Designing a nanobody against a bacterial nuclear transport factor 2 family protein

Target, a nuclear transport factor 2 family protein: MKADIRELQQAFDHAELHADTNRLNALLADDFMSIGERGYLLDKRQWIDRHADFAYLSLTTTELDVRRYDRAAIVRCVQRSRATWRGEVMTLTVRLSQVWTELPDGWRLAGIQFSSLDPV

Starting nanobody binder, numbered sequentially along the chain: QVQLQESGGGLVQPGGSLRLSCAASGDISRFSAMGWYRQSPGKQRELVATILNFGPLAHVYSVKGRFTISRENAKNAWYLQMNSLKPEDTGVYYCHAKRIGEPDSWGQGTQVTVSS

Co-folded model of the target and the binder:
């Protein structure tokens, strides 16, 4: 069965919302990197382990665009969320891109980068 | 483990200002938190301000509007600007850093005394 990138993206959002670390470990490439606002970097282990202190309360993805390039796909979307860190609640609105790549063992998220849409 | 060094504490009159500095031995672009805590006599250490990085964005939090946290990535440093200081702000101020998957890192503390 061919991978549906929209379903993979939805599975990633669901795993993020529920802090499903086993599912995140399966979805992320071993060399996954994230680039946050202002250049902050997390590797795969750090991305998954951040859920020990960080938790989404809600996560809504809109403006989903999927572009497939043979063994790669680029996902772009807008994401609005509410999240907590050590009792502090925050609201986030970002535009993001994801790079999915087909590896021998299936499709994996290789990278994600964010740009803030929140008012300055 | 990242090493942290505070500076900038001291004695100041009520209504005065101080700027605390924290220098880190590591690349702060990889920290999930970098901030300031304080401990007043007879009280527990409490959060004053922090910059959080949990993937999507850097979030700036400060418990008092008179206190502003900022960072300088090129110097691996962050700062606490304290304005309109009051005697109740007296205490030992500690810089704090966190890398995901590692224990929290703390500076040695710097004394701030607000006294007429």
């Amino acid at each position: 069965m061919k991978a549906d990138i929209r379903e993979l993206q939805q599975a990633f959002d669901h795993a993020e919302l529920h802090a499903d670390t086993n599912r995140l470990n399966a979805l992320l490439a071993d060399d996954f990197m994230s680039i946050g606002e202002r250049g902050y970097l997390l590797d795969k282990r750090q991305w998954i382990d951040r859920h020990a202190d960080f938790a989404y309360l809600s996560l809504t993805t809109t403006e989903l665009d999927v572009r497939r390039y043979d063994r790669a796909a680029i996902v772009r979307c807008v994401q609005r969320s509410r999240a907590t860190w050590r009792g502090e609640v925050m609201t986030l609105t970002v535009r993001l891109s994801q790079v999915w790549t087909e590896l021998p063992d299936g499709w994996r998220l290789a990278g994600i980068q964010f740009s803030s849409l929140d008012p300055v | 483990q990242v090493q942290l060094q505070e500076s900038g504490g001291g004695l100041v009159q009520p209504g005065g200002s101080l700027r605390l500095s924290c220098a880190a031995s590591g690349d702060i672009s990889r920290f999930s938190a970098m901030g300031w805590y304080r401990q007043s006599p007879g009280k527990q250490r409490e959060l004053v301000a922090t910059i959080l990085n949990f993937g999507p964005l850097a979030h700036v939090y400060s418990v008092k509007g008179r206190f502003t946290i900022s960072r300088e990535n090129a110097k691996n440093a962050w700062y606490l600007q304290m304005n309109s200081l009051k005697p109740e702000d007296t205490g030992v101020y500690y810089c704090h850093a966190k890398r995901i998957g590692e224990p929290d890192s703390w500076g040695q503390g710097t004394q701030v005394t607000v006294s007429s």

All structures and changes in binding described here are computed, and none has been confirmed by measurement.

With the starting binder as the reference, what does glycine in place of Pro56 in CDR2 do?

Prediction: The modelled interface holds steady, and the reference stays. Glycine keeps the backbone hydrogen bond with target Glu37 but gives up proline's packing on target Phe114, suggesting that the ring is dispensable.

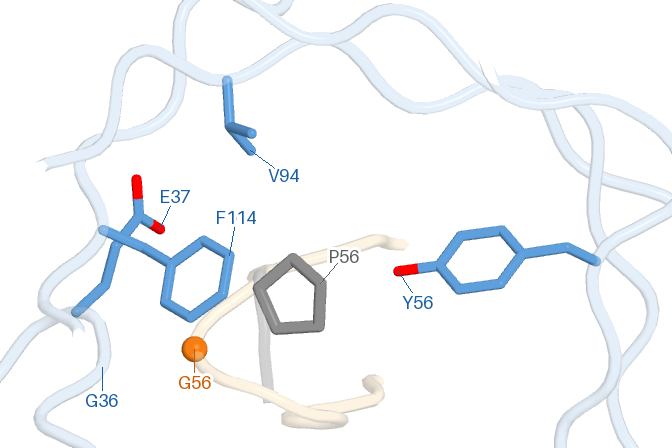
Glycine (orange) in place of Pro56 (gray), with target Glu37 and Phe114 (blue). Only one of the repeated predictions is pictured each time, with dashes for its possible hydrogen bonds; some don't hold up in repeat predictions, and the text doesn't count them.

Does threonine in place of Ser29 in CDR1 matter?

Prediction: The modelled interface is essentially unchanged, so the edit is dropped. Both residues hydrogen-bond with target Leu41 backbone to backbone, an interaction that an extra side-chain methyl need not affect.

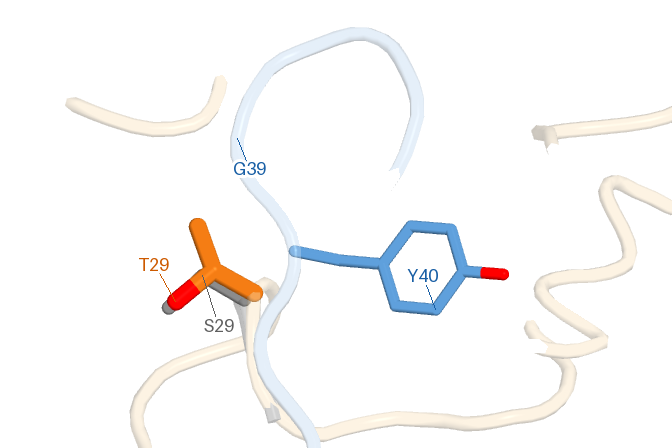
Threonine in place of Ser29, with target Gly39 and Tyr40.

How does a candidate fare with proline in place of Arg30 (CDR1), aspartate in place of Asn53 and arginine in place of Ala58 (CDR2), and glycine in place of Ile100 (CDR3)?

Prediction: The modelled interface deteriorates sharply, and no reliable binding position emerges. In the reference, Arg30 rests on target Leu41, Asn53 on target Tyr40, and Ile100 on target Leu42, Gln46, Asp49 and Arg50. Removing the isoleucine side chain could be costly, but no edit is isolated.

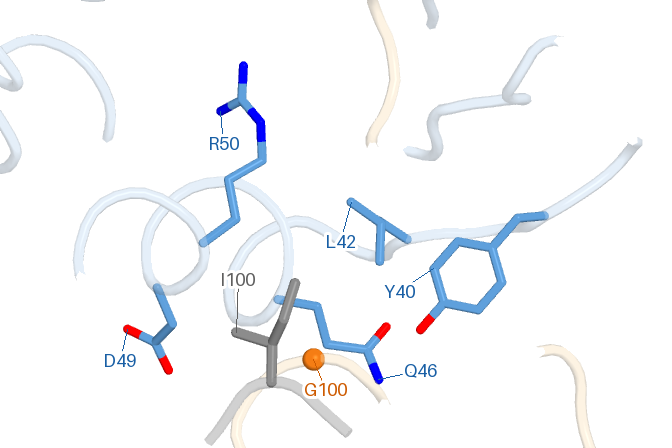
Glycine in place of Ile100, with target Leu42, Gln46, Asp49 and Arg50.

What about isoleucine in place of Arg30 and lysine in place of Met34 (CDR1), serine in place of Pro56, and leucine in place of Ile100?

Prediction: Together they make the modelled interface deteriorate. Ile30 leaves target Leu41, Ser56 lacks the backbone bond with target Glu37, and Leu100 misses target Asp49. Binder position 34 has no stable target contact either way, so any effect there is probably indirect.

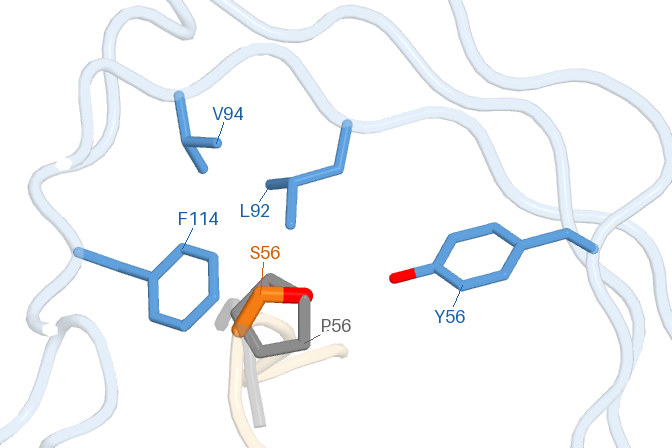
Serine in place of Pro56, with target Leu92, Val94 and Phe114.

What follows from phenylalanine in place of Leu57 in CDR2?

Prediction: The modelled interface stays level, and the reference stands. The ring keeps target Leu92 and trades target Glu37 for Met90, apparently an even exchange of packing.

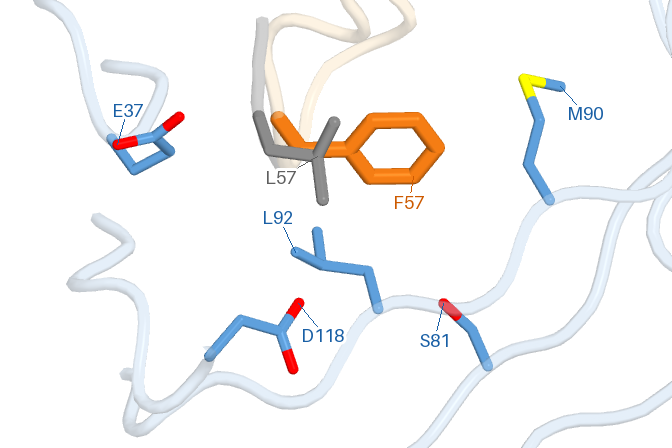
Phenylalanine in place of Leu57, with target Glu37, Met90 and Leu92.

What if CDR2 carries threonine in place of Leu57 and lysine in place of Ala58?

Prediction: The modelled interface improves greatly, and this candidate becomes the reference. Where alanine only grazed target Glu37, Lys58 lies along target Met90 and Leu92, hydrogen-bonds to the backbone of target Thr91 and forms a salt bridge with target Asp118. Lysine's hydrocarbon stem and charged tip seem suited to this greasy patch with an acidic edge. The smaller Thr57 keeps target Glu37 but releases Leu92, perhaps making room, so the credit belongs to the pair.

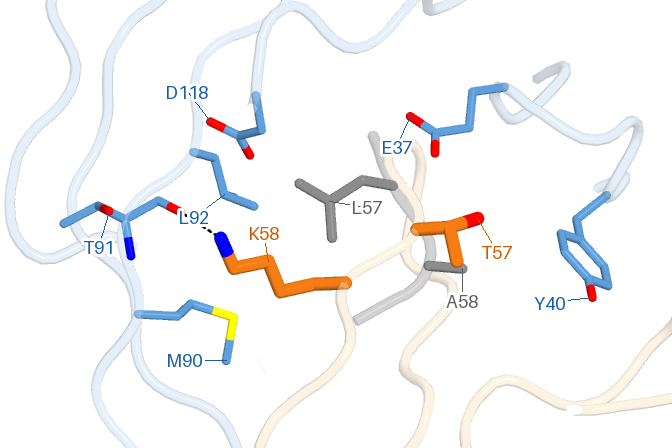
Threonine in place of Leu57 and lysine in place of Ala58, with target Glu37, Met90 and Asp118.

How do aspartate in place of Leu52 and asparagine in place of Thr57, both in CDR2, compare?

Prediction: The modelled interface deteriorates badly. Leu52 packed on target Trp85 and Met90; aspartate keeps the tryptophan and pairs with target Arg86, but loses the methionine. Asn57 lets go of target Glu37, and the binder shifts. New polar bonds apparently cannot repay the disturbed packing.

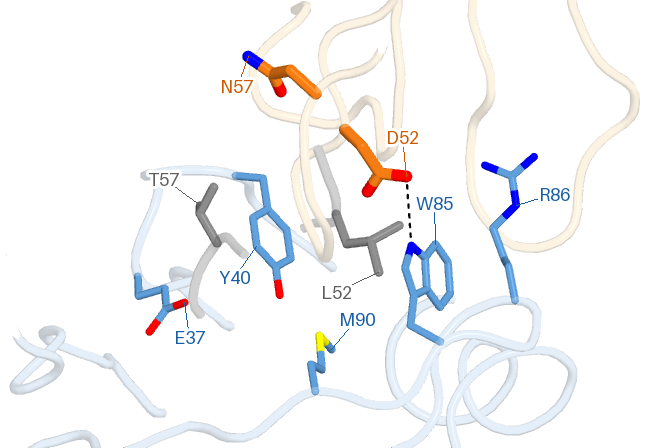
Aspartate in place of Leu52 and asparagine in place of Thr57, with target Glu37, Trp85 and Arg86.

What happens with phenylalanine in place of Ala33 in CDR1?

Prediction: The modelled interface deteriorates. Alanine already touches target Trp85, and the ring adds target Arg86. However, binder His96 loses that tryptophan and binder Lys58 its salt bridge, suggesting that bulk here upsets the fit elsewhere.

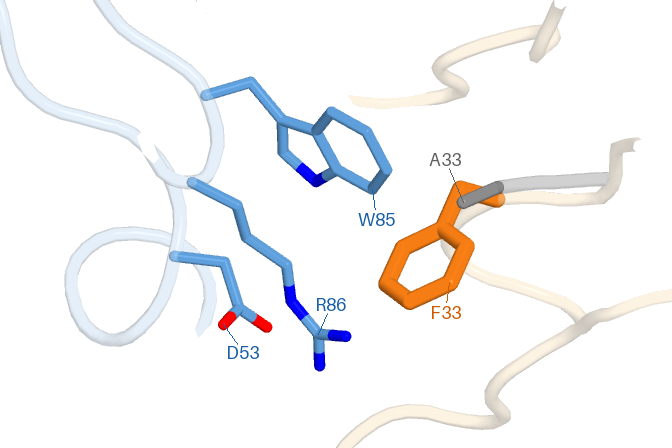
Phenylalanine in place of Ala33, with target Trp85 and Arg86.

What comes of tyrosine in place of Arg30 and leucine in place of Phe31 (CDR1), leucine in place of Pro56, and asparagine in place of Lys98 (CDR3)?

Prediction: The modelled interface improves, and all four edits enter the reference. Leu56 adds target Leu92 to proline's partners, Val94 and Phe114, while Asn98 removes a positive charge beside target Arg86. Fuller hydrophobic packing and reduced repulsion may both help. Neither new CDR1 residue contacts the target consistently.

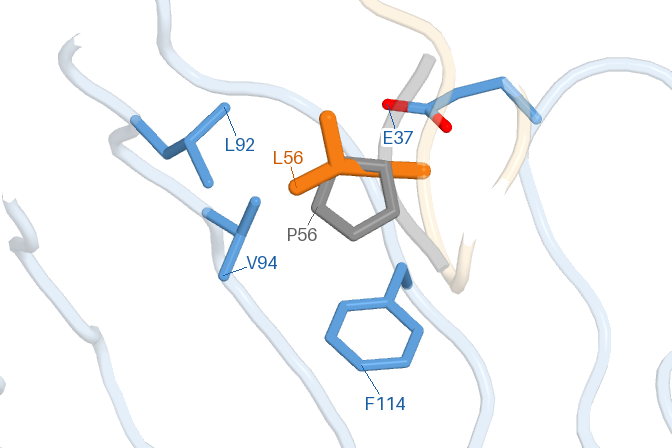
Leucine in place of Pro56, with target Leu92, Val94 and Phe114.

Does glutamine in place of Asn53 in CDR2 make a difference?

Prediction: The modelled interface deteriorates steeply. Both amides pack on target Tyr40, but binder Lys58 loses its bonds to target Thr91 and Asp118. The extra methylene may displace the loop, at a cost that new contacts with target Arg38 and Leu42 do not cover.

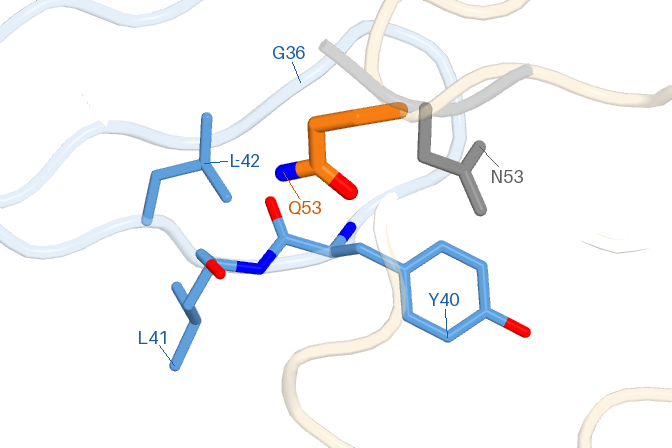
Glutamine in place of Asn53, with target Tyr40 and Leu42.

And glutamate in place of Asp104 in CDR3?

Prediction: There is a large deterioration in the modelled interface. The salt bridge with target Arg86 survives, but the binder moves and its Leu56 leaves target Val94 and Phe114. Side-chain length seems to matter here as well as charge.

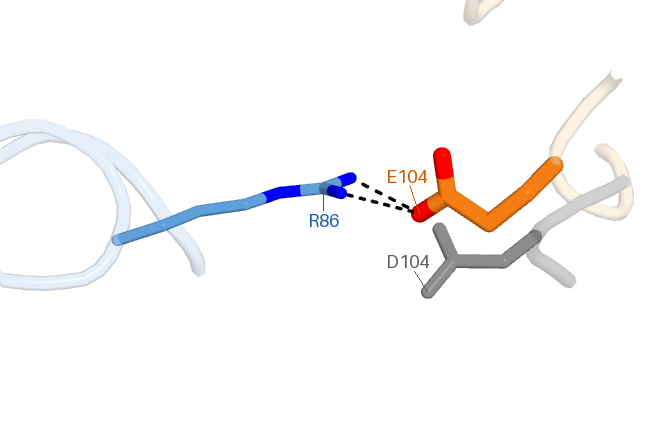
Glutamate in place of Asp104, with target Arg86.

What does tryptophan in place of Phe54 in the binder's CDR2 bring?

Prediction: The modelled interface deteriorates markedly. Phenylalanine packed on target Phe54 and Met90, with a backbone hydrogen bond to target Arg50. Tryptophan loses that bond and the methionine, settling against target Leu42, Arg50, Phe54 and Phe114. Binder Leu56 loses target Phe114, possibly crowded out by the larger ring.

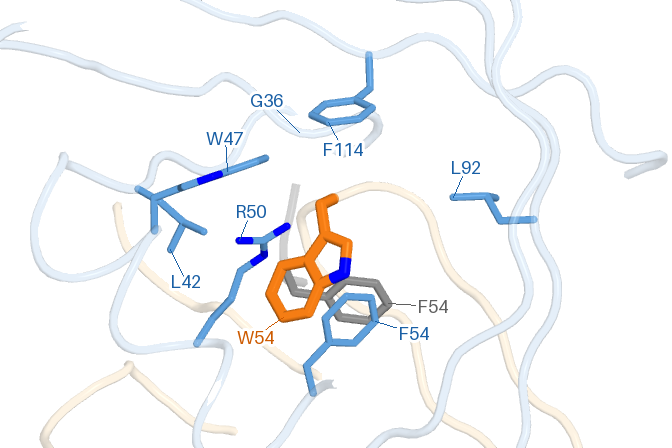
Tryptophan in place of binder Phe54, with target Arg50, Phe54 and Phe114.

How does the binder respond to glycine in place of Ile28 (CDR1), tyrosine in place of Thr50 and methionine in place of Leu52 (CDR2), and tyrosine in place of Asp104?

Prediction: The modelled interface deteriorates severely, leaving no trustworthy arrangement to inspect. Ile28 had no regular partner, but Thr50 and Leu52 sat against target Trp85, and Asp104 paired with target Arg86. Crowding and the missing charge are plausible causes.

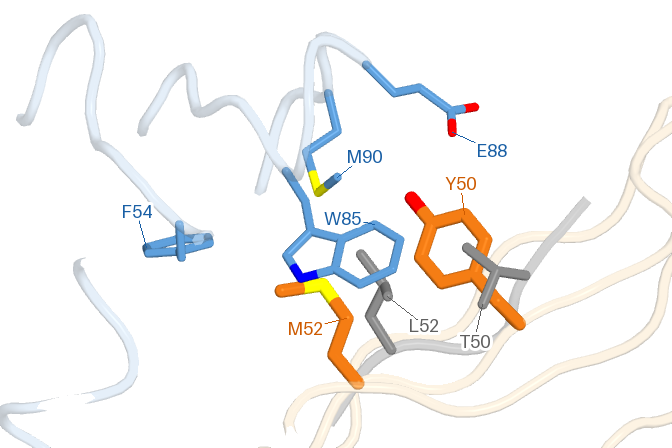
Tyrosine in place of Thr50 and methionine in place of Leu52, with target Trp85 and Met90.

What about phenylalanine in place of both Ser29 and Leu52, isoleucine in place of Leu56, and aspartate in place of Asn98?

Prediction: This candidate's modelled interface deteriorates greatly. Phe29 gains contacts along target Gly39 to Leu41, and Phe52 keeps leucine's partners, but Ile56 loses target Phe114. Asp98 bridges to target Arg86 while approaching the like-charged target Asp53. Lost packing and repulsion may outweigh the gains.

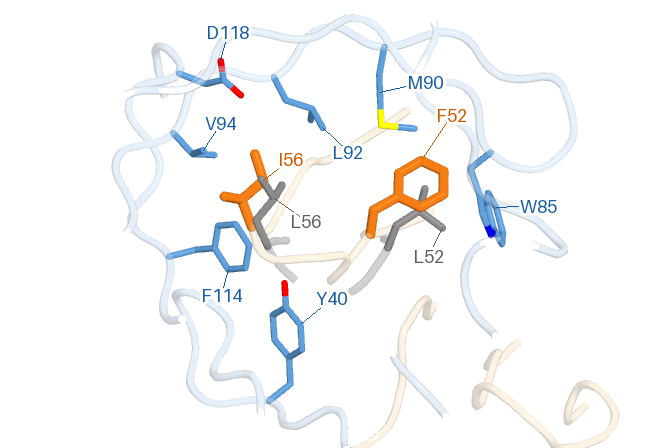
Isoleucine in place of Leu56 and phenylalanine in place of Leu52, with target Trp85, Val94 and Phe114.

What results from leucine in place of binder Phe54, glutamine in place of Lys58, and tyrosine in place of both Arg99 and Ile100 in CDR3?

Prediction: The modelled interface deteriorates heavily. Leu54 preserves the old contacts and Tyr99 gains a hydrogen bond to target Arg45. Gln58, however, exchanges lysine's whole network for target Tyr40, and Tyr100 loses target Leu42 and Gln46. These losses are the likelier causes.

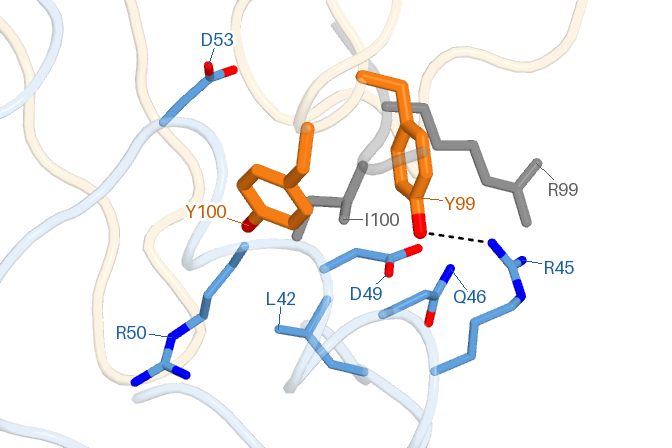
Tyrosine in place of both Arg99 and Ile100, with target Arg45, Asp49 and Arg50.

How does arginine in place of Thr57 fare?

Prediction: The modelled interface deteriorates by a wide margin. Threonine's backbone hydrogen bond to target Glu37 disappears, and the new positive charge lies near target Arg38, probably repelling it. Binder Leu56 also slips off target Phe114.

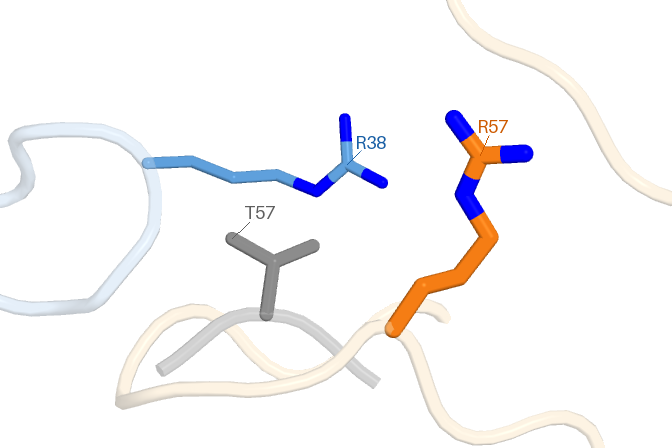
Arginine in place of Thr57, with target Arg38 and the old binder overlaid on the new pose.

What is the effect of isoleucine in place of Gly55 in CDR2?

Prediction: The modelled interface improves, making this candidate the reference. Glycine only brushed the target, whereas Ile55 packs on target Phe54, Leu92 and Phe114 and bonds backbone to backbone with target Glu37. It appears to fill a vacant hydrophobic space, taking over target Phe114 from binder Leu56. Framework Tyr37 gains a hydrogen bond to target Arg86, while binder Phe54 loses its bond to target Arg50, which therefore seems dispensable.

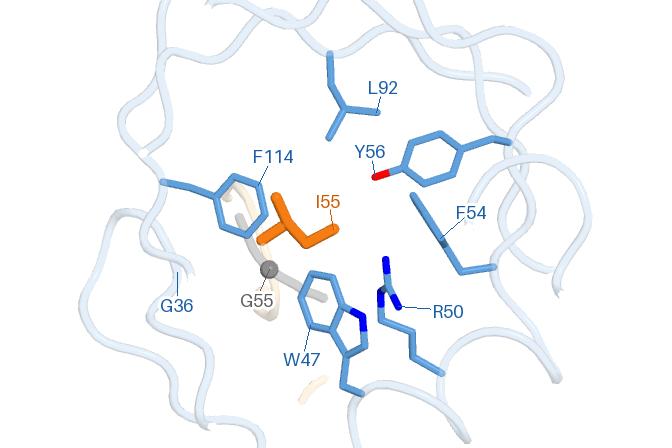
Isoleucine in place of Gly55, with target Phe54, Leu92 and Phe114.

What if the binder has tyrosine in place of Phe54, glutamate in place of Ile55, valine in place of Leu56, and leucine in place of Asn98?

Prediction: The modelled interface deteriorates sharply. Glu55 bonds with target Arg50 and Tyr56 but abandons isoleucine's hydrophobic contacts. Tyr54 loses target Tyr40, Leu42 and Trp85, Val56 loses target Leu92 and Val94, and Leu98 remains peripheral. Polar bonds again seem a poor substitute for packing.

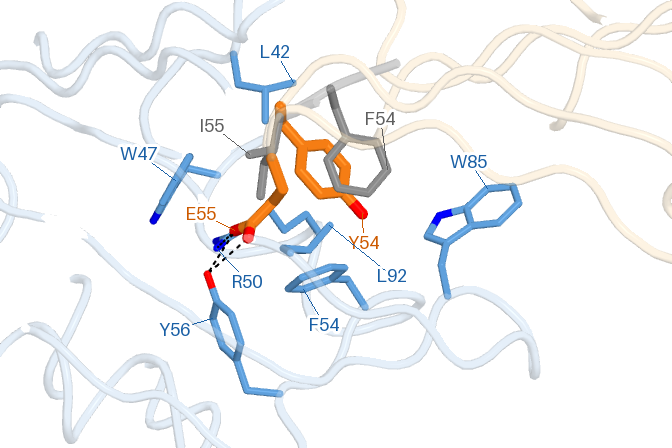
Glutamate in place of Ile55 and tyrosine in place of binder Phe54, with target Arg50, Phe54 and Tyr56.

How do proline in place of Asn53, valine in place of Leu56, alanine in place of Asn98, and phenylalanine in place of Ile100 work together?

Prediction: With these edits the modelled interface deteriorates greatly. Pro53 still meets target Tyr40, and Ala98 hardly engages. Val56 trades target Glu37, Leu92 and Ser116 for Phe114, while Phe100 loses target Gln46. Hydrogen bonds from binder Ser32, Tyr37 and Thr57 vanish too, suggesting a broad disturbance that cannot be assigned to one edit.

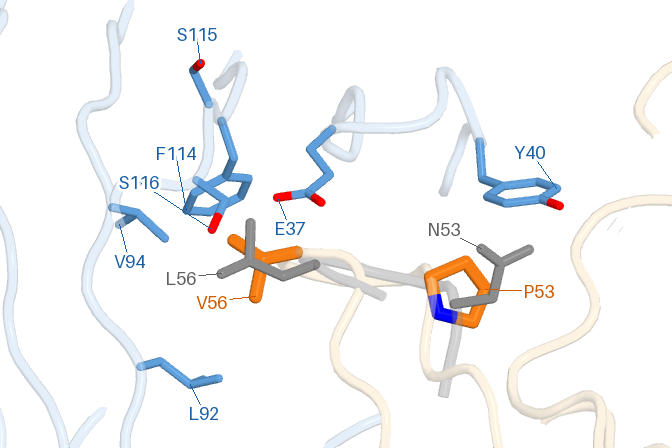
Valine in place of Leu56 and proline in place of Asn53, with target Tyr40, Val94 and Phe114.

The best design overall carries Tyr30, Leu31, Ile55, Leu56, Thr57, Lys58 and Asn98, and its modelled interface improves greatly on the start.

Final binder: QVQLQESGGGLVQPGGSLRLSCAASGDISYLSAMGWYRQSPGKQRELVATILNFILTKHVYSVKGRFTISRENAKNAWYLQMNSLKPEDTGVYYCHANRIGEPDSWGQGTQVTVSS

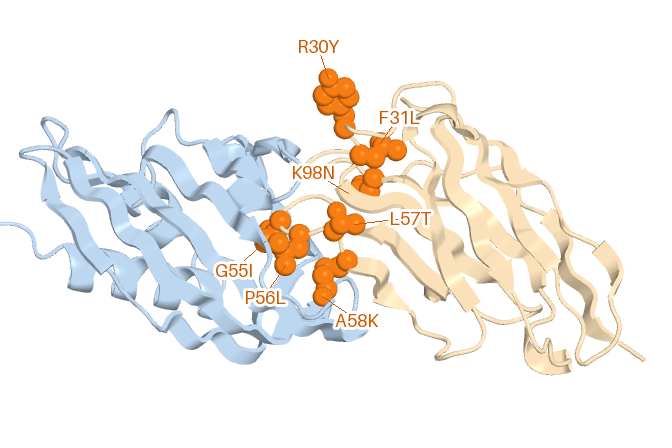
The final complex, with the target pale blue, the binder pale orange and side chains that differ from the start as orange spheres.

Against this target, the predictions favor an interface carried by CDR2, with hydrophobic side chains of the appropriate size: phenylalanine at binder position 54, isoleucine at 55 and leucine at 56, together covering target Phe54, Leu92, Val94 and Phe114. Beside them, they favor a compact Asn53 on target Tyr40, a small neutral Thr57 at target Glu37, and Lys58 reaching across target Met90 to Asp118. Binder Ala33, Thr50 and Leu52 surround target Trp85. In CDR3, the preferred residues are an aliphatic Ile100 against the target helix, a short acidic Asp104 paired with target Arg86, and possibly a neutral residue at 98.

The predictions disfavor extra bulk at binder positions 33 and 54, longer side chains at 53 and 104, and arginine at 57 near target Arg38. Acidic residues at binder positions 52 and 55 also look risky, although they appear only alongside other edits. An edit that keeps or adds a local contact can still fare poorly when the fit elsewhere suffers.